# Side-chain swaps in a nanobody against ribosomal protein uL10

The target is large ribosomal subunit protein uL10 from Mycoplasmatota.

Target sequence: MSALRDKKTLVVDEITKNLKESKCLIVANYKTLNVVSLQKIRQALAEKGVFLKVYKNRLVKHATKALGFEAINKTLLEQNIYAFAKEDDLSAIKALVAFQKDFPALKIVSGIYENKVVDANSLIEISKLPSYEEALMMLGGSLLNPLKNLAVGLNMLIEEGKIKSE

Starting nanobody, numbered sequentially like the target: EVQLVESGGGVVQPGGSLRLSCAASGFTSGILSSYWYRQAAGIERELIASIILGDSRYYVDSVKGRFTISRDNSENTMYLQMNSLRAEDTGLYYCAADIFSEDDDDDWYSYWGQGTLVTVSS

All structures and outcomes here are computed predictions that no measurement has verified.

## Trial 1: Asp107Glu

Q: In the binder's CDR3, Asp107 forms a salt bridge with target Arg58. Were the binder to carry Asp107Glu, how would it fare against the starting design, our incumbent?

A: Likely on par, so the incumbent stays. The longer Glu107 only grazes Arg58, which suggests that this bridge contributes little.

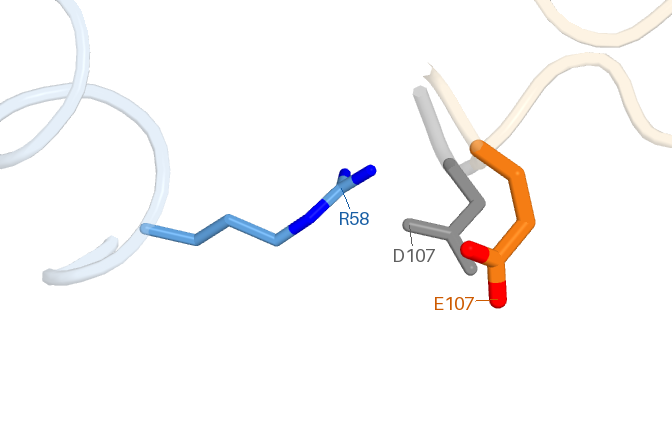
Asp107Glu beside target Arg58, with the old side chain gray, the new one orange and the target's residues blue. Here and below, any dashes link polar atoms that lie close in one sampled model; the text follows the consensus of the predictions, so the two can differ.

## Trial 2: Tyr35Val, Asp106Gln, Asp107Thr

Q: CDR1's Tyr35 rests on target Lys65 and Ala66. In CDR3, Asp106 pairs with target Lys8 and Lys56, and Asp107 with Arg58. What's the verdict on Tyr35Val, Asp106Gln and Asp107Thr?

A: Unfavourable, with far weaker predicted binding. No reliable pose emerges to explain it. Losing an aromatic ring and acids that face basic residues could both hurt.

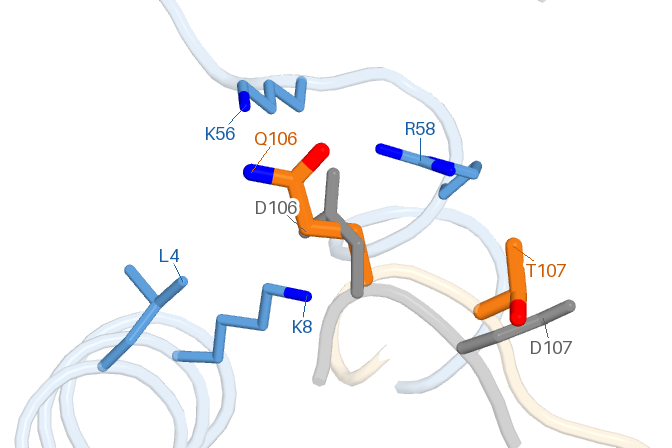
Asp106Gln and Asp107Thr, with target Leu4, Lys8, Lys56 and Arg58.

## Trial 3: Ile52Gly, Ser56Tyr, Asp105Tyr

Q: In CDR2, Ile52 lies against target Thr16 and Ala66, while Ser56 brushes Thr16 and Lys20. CDR3's Asp105 bridges to target Arg5 and contacts Ser2, Leu4 and Lys8. With Ile52Gly, Ser56Tyr and Asp105Tyr, does the binder still hold on as well?

A: No, it is predicted to hold on less well. Its placement is uncertain, so lost packing, added bulk and lost charge all remain possible causes.

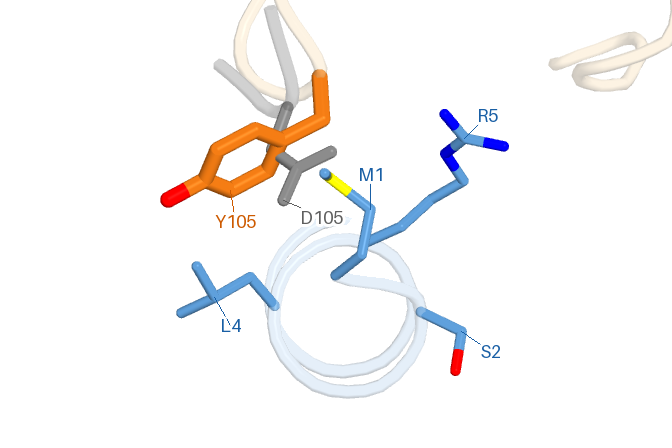
Asp105Tyr, with target Met1, Ser2, Leu4 and Arg5.

## Trial 4: Leu53Gly

Q: CDR2's Leu53 leans on Thr9 in a target helix. Does the Leu53Gly variant hold on more tightly?

A: Yes, by prediction, and it becomes the incumbent. Gly53 only skims target Thr9, Val12 and Asp13, but binder Leu32 now meets Thr9, framework Leu47 meets target Ala66, and binder Ile52 reaches target Leu67. Removing the side chain may let the rest of the binder settle closer.

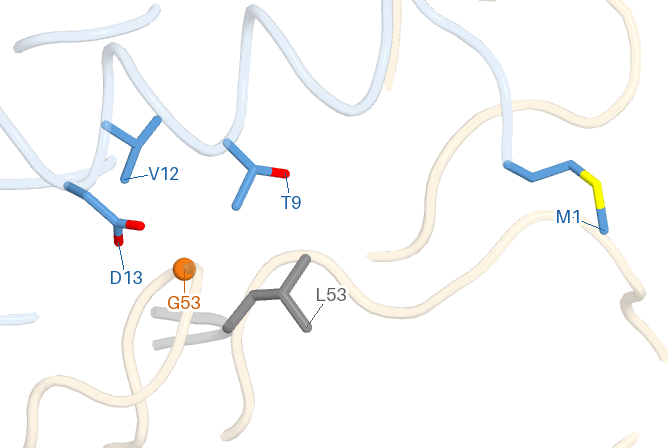
Leu53Gly, with target Met1, Thr9, Val12 and Asp13.

## Trial 5: Ser29Glu, Asp105Glu, Trp108Tyr

Q: CDR1's Ser29 grazes target Arg5. In CDR3, Asp105 bridges to that arginine and contacts target Ser2 and Leu4, while Trp108 covers target Arg58, Leu59 and His62. Do Ser29Glu, Asp105Glu and Trp108Tyr leave binding unchanged?

A: No, predicted binding goes down. Glu29 takes over the Arg5 bridge, Glu105 touches target Leu4 and Lys8, and Tyr108 keeps only His62. The smaller, more polar ring may suit this patch poorly, though no swap is isolated.

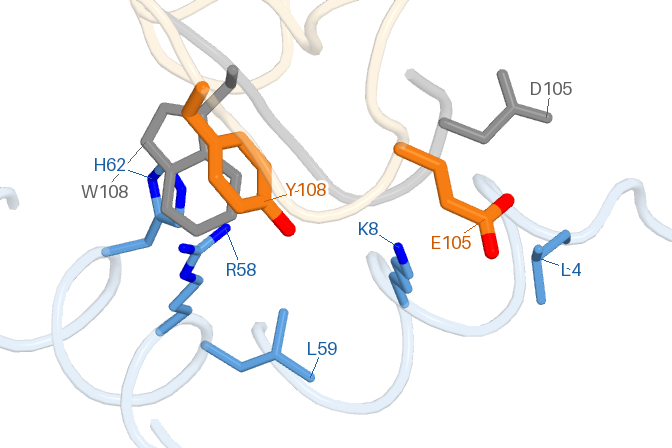
Asp105Glu and Trp108Tyr, with the old binder laid onto the new pose beside target Leu4, Lys8, Arg58, Leu59 and His62.

## Trial 6: Leu32Tyr, Arg57Tyr, Asp98Gln

Q: CDR1's Leu32 touches target Thr9 and His62, and the backbone of CDR2's Arg57 hydrogen-bonds to target Lys20. CDR3's Asp98 hydrogen-bonds to His62 and pairs with target Lys65. How would a binder carrying Leu32Tyr, Arg57Tyr and Asp98Gln fare?

A: Likely worse than the incumbent. Tyr32 contacts target Thr9, Val12 and Asp13 but leaves His62, while Tyr57 preserves the backbone bond. Neutral Gln98 keeps its hydrogen bond but loses the salt bridge and its packing against His62. Thinner contact around His62 and Lys65 is a plausible cause.

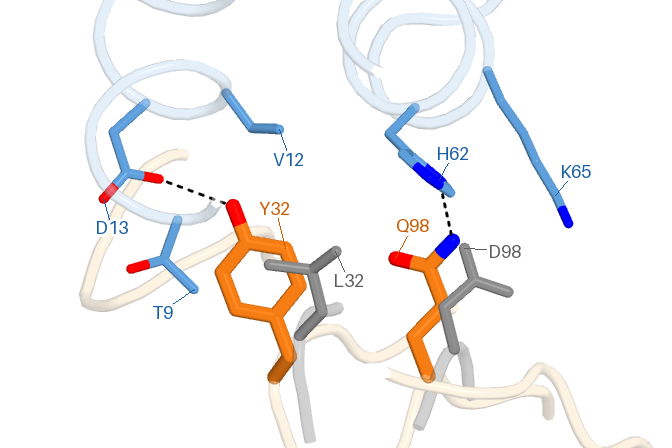
Leu32Tyr and Asp98Gln, with target Thr9, Val12, Asp13, His62 and Lys65.

## Trial 7: Ser56Thr, Asp106Gly, Asp107Glu

Q: CDR2's Ser56 hardly reaches target Thr16 and Lys20, while CDR3's Asp106 and Asp107 pair with target Lys8 and Arg58, respectively. What's the verdict on Ser56Thr, Asp106Gly and Asp107Glu?

A: Favourable: predicted binding improves, and all three swaps carry forward. Thr56, with its extra methyl group, sits against Thr16 and Lys20. Gly106 hydrogen-bonds to Lys8 through its backbone, and Glu107 retains the Arg58 bridge. Since Asp107Glu alone is neutral, the gain may come from snugger CDR2 packing or a more pliable CDR3.

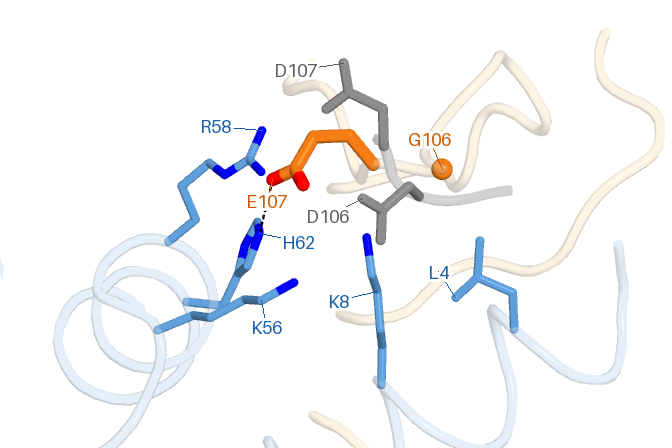
Asp106Gly and Asp107Glu, with target Leu4, Lys8, Lys56, Arg58 and His62.

## Trial 8: Gly53Arg, Trp108Thr, Ser110Arg

Q: CDR2's Gly53 skims target Asp13. In CDR3, Trp108 now lies on target Lys8, Thr9 and His62, and Ser110 hydrogen-bonds to target Lys65. With Gly53Arg, Trp108Thr and Ser110Arg, does the binder hold on as well as before?

A: No, its predicted hold is far weaker. Arg53 gains a salt bridge to target Asp6 and Thr108 hydrogen-bonds to His62, but Arg110 puts positive charge beside Lys65. Repulsion, the missing ring and renewed bulk at position 53 could each outweigh the new bonds.

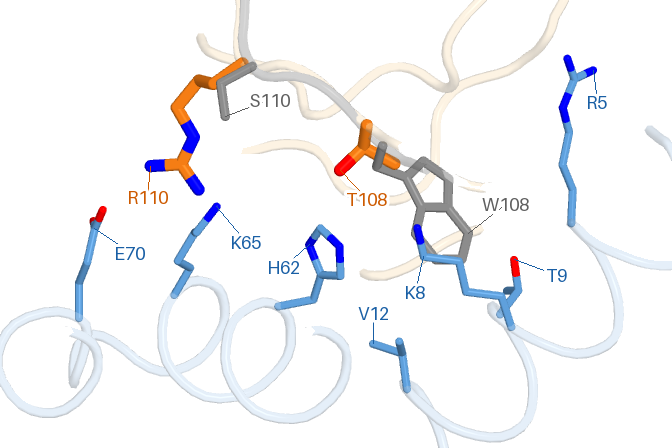
Trp108Thr and Ser110Arg, with target residues including Lys8, Thr9, His62 and Lys65.

## Trial 9: Asp105Gly, Trp108Phe, Ser110Pro

Q: Within CDR3, Asp105 now bonds to target Lys8 only through its backbone, Trp108 covers target Lys8, Thr9 and His62, and Ser110 bonds to target Lys65. Do Asp105Gly, Trp108Phe and Ser110Pro tighten the grip?

A: Seemingly yes, as modelled, giving a new incumbent. Phe108 nestles against target Arg5 and His62, while Gly105 and Pro110 merely brush target Leu4 and Lys65. Binder Leu32 and Phe100 gain packing against target Thr9 and Leu4, and binder Glu107 bridges to Lys8. A compact nonpolar ring and altered backbone flexibility may together seat the loop better.

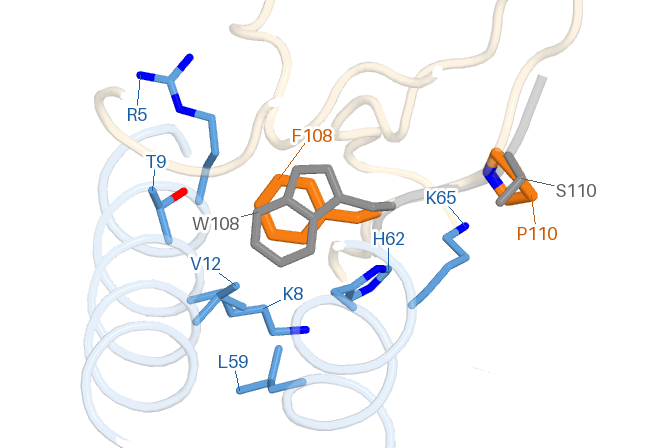
Trp108Phe and Ser110Pro, with target residues including Arg5, Lys8, His62 and Lys65.

## Trial 10: Arg57Gln, Tyr58Glu, Phe108Asp

Q: In CDR2, Arg57 grazes target Lys20, and Tyr58 covers target Leu67 and Gly68 at a helix end. CDR3's Phe108 contacts target Arg5 and His62. Do Arg57Gln, Tyr58Glu and Phe108Asp leave binding unchanged?

A: No, predicted binding falls sharply, and the pose shifts. Gln57 has no lasting contact, and Asp108 scarcely reaches target Arg58 and Lys61. Glu58 bridges to Lys20, but binder Tyr35 loses its packing against target Ala66, and binder Ser50 its hydrogen bond there. Acids apparently substitute poorly for these rings, even near basic residues.

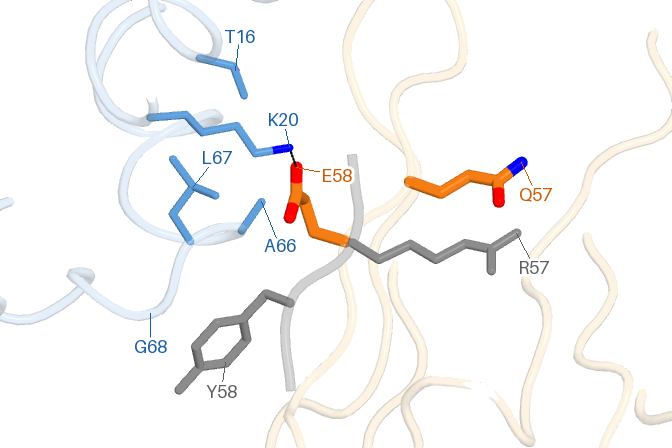
Tyr58Glu and Arg57Gln, with target Thr16, Lys20, Ala66, Leu67 and Gly68.

## Trial 11: Ser33Ala

Q: CDR1's Ser33 hydrogen-bonds to target His62 in the starting design but has no stable target partner now. Were the binder to carry Ser33Ala, how would it fare?

A: Likely on par with the incumbent, which stays. Ala33 makes no lasting contact either, so the hydroxyl seems dispensable.

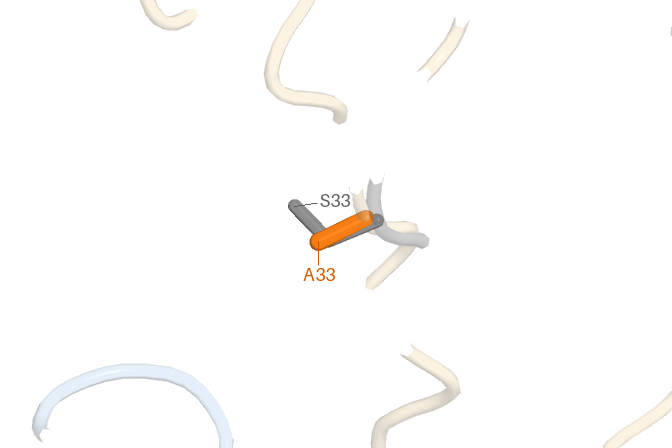
Ser33Ala, with no target residue near enough to draw.

## Trial 12: Gly30Tyr, Tyr35Phe, Glu107Val

Q: In CDR1, Gly30 brushes target Arg5, and Tyr35 rests on target Lys65 and Ala66. CDR3's Glu107 pairs with target Lys8. What's the verdict on Gly30Tyr, Tyr35Phe and Glu107Val?

A: Neutral. Predicted binding is about the same, and the swaps are dropped. Phe35 preserves the ring's contacts, Val107 leans on target Arg58, and Tyr30 covers target Arg5 and Thr9. However, binder Leu32, Phe100 and Phe108 lose packing along that same helix, so gains and losses may cancel.

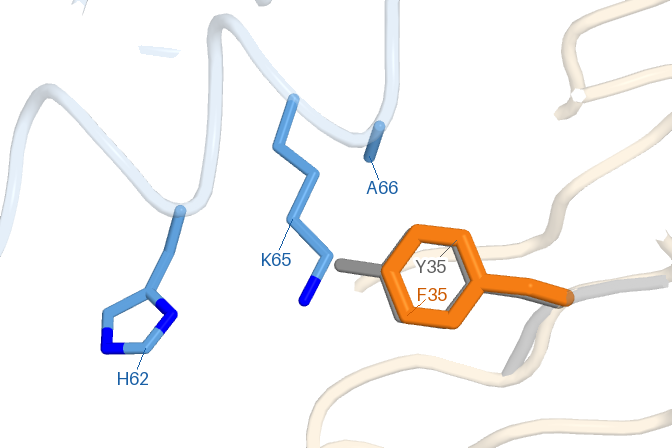
Tyr35Phe, with target His62, Lys65 and Ala66.

## Trial 13: Ser33Ala, Asp104Pro, Pro110Asp

Q: Neither CDR1's Ser33 nor CDR3's Asp104 consistently touches the target, and CDR3's Pro110 only skims target Lys65. With Ser33Ala, Asp104Pro and Pro110Asp, does the binder still hold on as well?

A: Yes, about as well by prediction, so the incumbent stands. Ala33 and Pro104 stay unengaged. Asp110 gains a salt bridge to Lys65, while binder Ile52 slips off target Val12. Another acid may add little where binder Asp98 already pairs with that lysine.

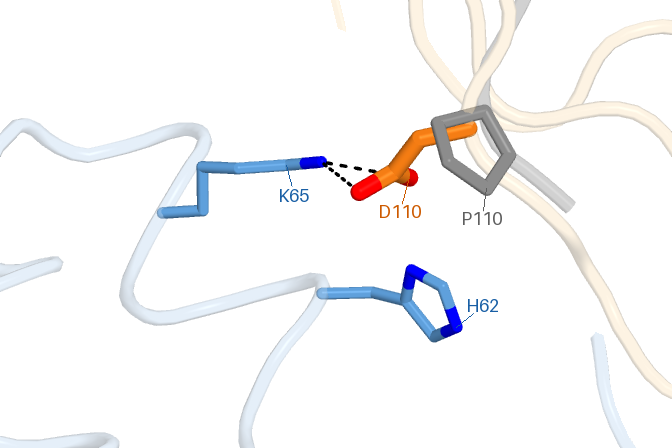
Pro110Asp, with target His62 and Lys65.

## Trial 14: Tyr58Arg, Asp98Lys, Gly106Asn

Q: CDR2's Tyr58 lies over target Leu67 and Gly68. In CDR3, Asp98 engages target His62 and Lys65, and Gly106's backbone bonds to target Lys8. Does the variant with Tyr58Arg, Asp98Lys and Gly106Asn hold on more tightly?

A: Seemingly not; its predicted grip loosens greatly. Without a dependable pose, contacts cannot tell us why. Reversing the charge beside Lys65 is a natural suspect, as is losing the ring at position 58.

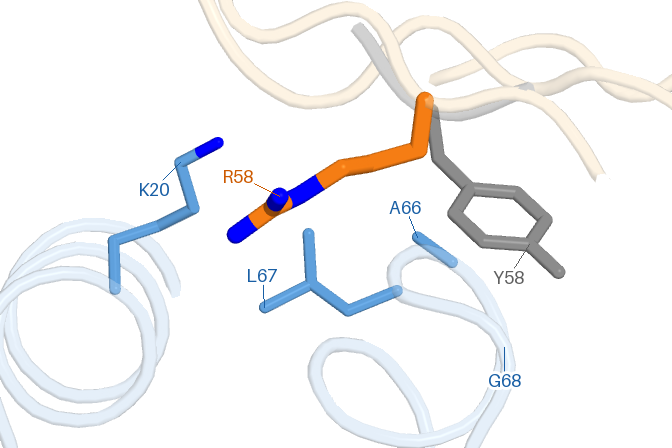
Tyr58Arg, with the variant laid onto the earlier design's pose beside target Lys20, Ala66, Leu67 and Gly68.

## Trial 15: Leu32Thr

Q: CDR1's Leu32 spans target Thr9, Val12 and His62. Does Leu32Thr leave binding unchanged?

A: No, predicted binding goes down. Thr32 keeps only a glancing contact with Thr9. It is probably too short and polar to fill the space between the target's helices.

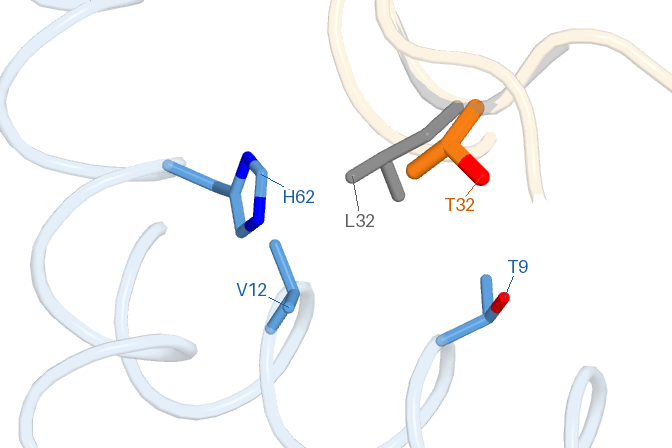
Leu32Thr, with target Thr9, Val12 and His62.

## The resulting design

The best design comes from trial 9 and is predicted to bind far better than the start. It carries Leu53Gly, Ser56Thr, Asp105Gly, Asp106Gly, Asp107Glu, Trp108Phe and Ser110Pro.

Final sequence: EVQLVESGGGVVQPGGSLRLSCAASGFTSGILSSYWYRQAAGIERELIASIIGGDTRYYVDSVKGRFTISRDNSENTMYLQMNSLRAEDTGLYYCAADIFSEDDGGEFYPYWGQGTLVTVSS

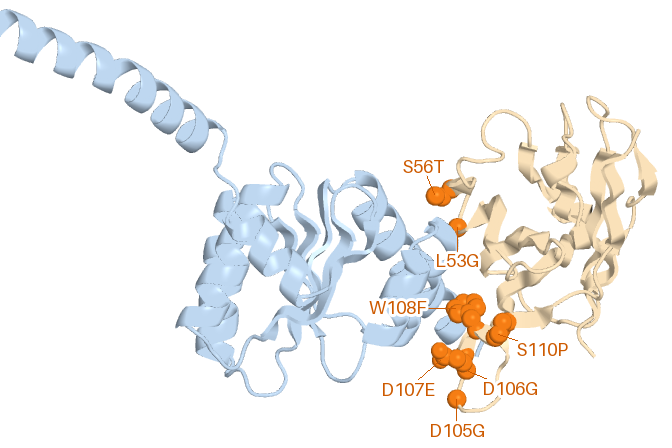
The final complex, with the target pale blue, the binder pale orange and side chains that differ from the start as orange spheres.

## What does this target want from a binder?

The predictions favour well-fitted nonpolar packing against the target's helices. Single swaps give the clearest evidence: leucine beats threonine at binder position 32, and glycine beats leucine at 53. Combined swaps point, less certainly, to threonine at 56, tyrosine at 58, phenylalanine at 108 and an acid at 98 facing target His62 and Lys65. Around target Ala66, the favoured design keeps binder Ser50, Ile52 and an aromatic ring at 35.

Acids at binder positions 104 to 107 appear individually replaceable, and a new salt bridge is no guarantee of a predicted gain. The predictions favour avoiding bulk at 53, polar or charged replacements for the rings at 58 and 108, and positive charge at 98 or 110, beside target Lys65.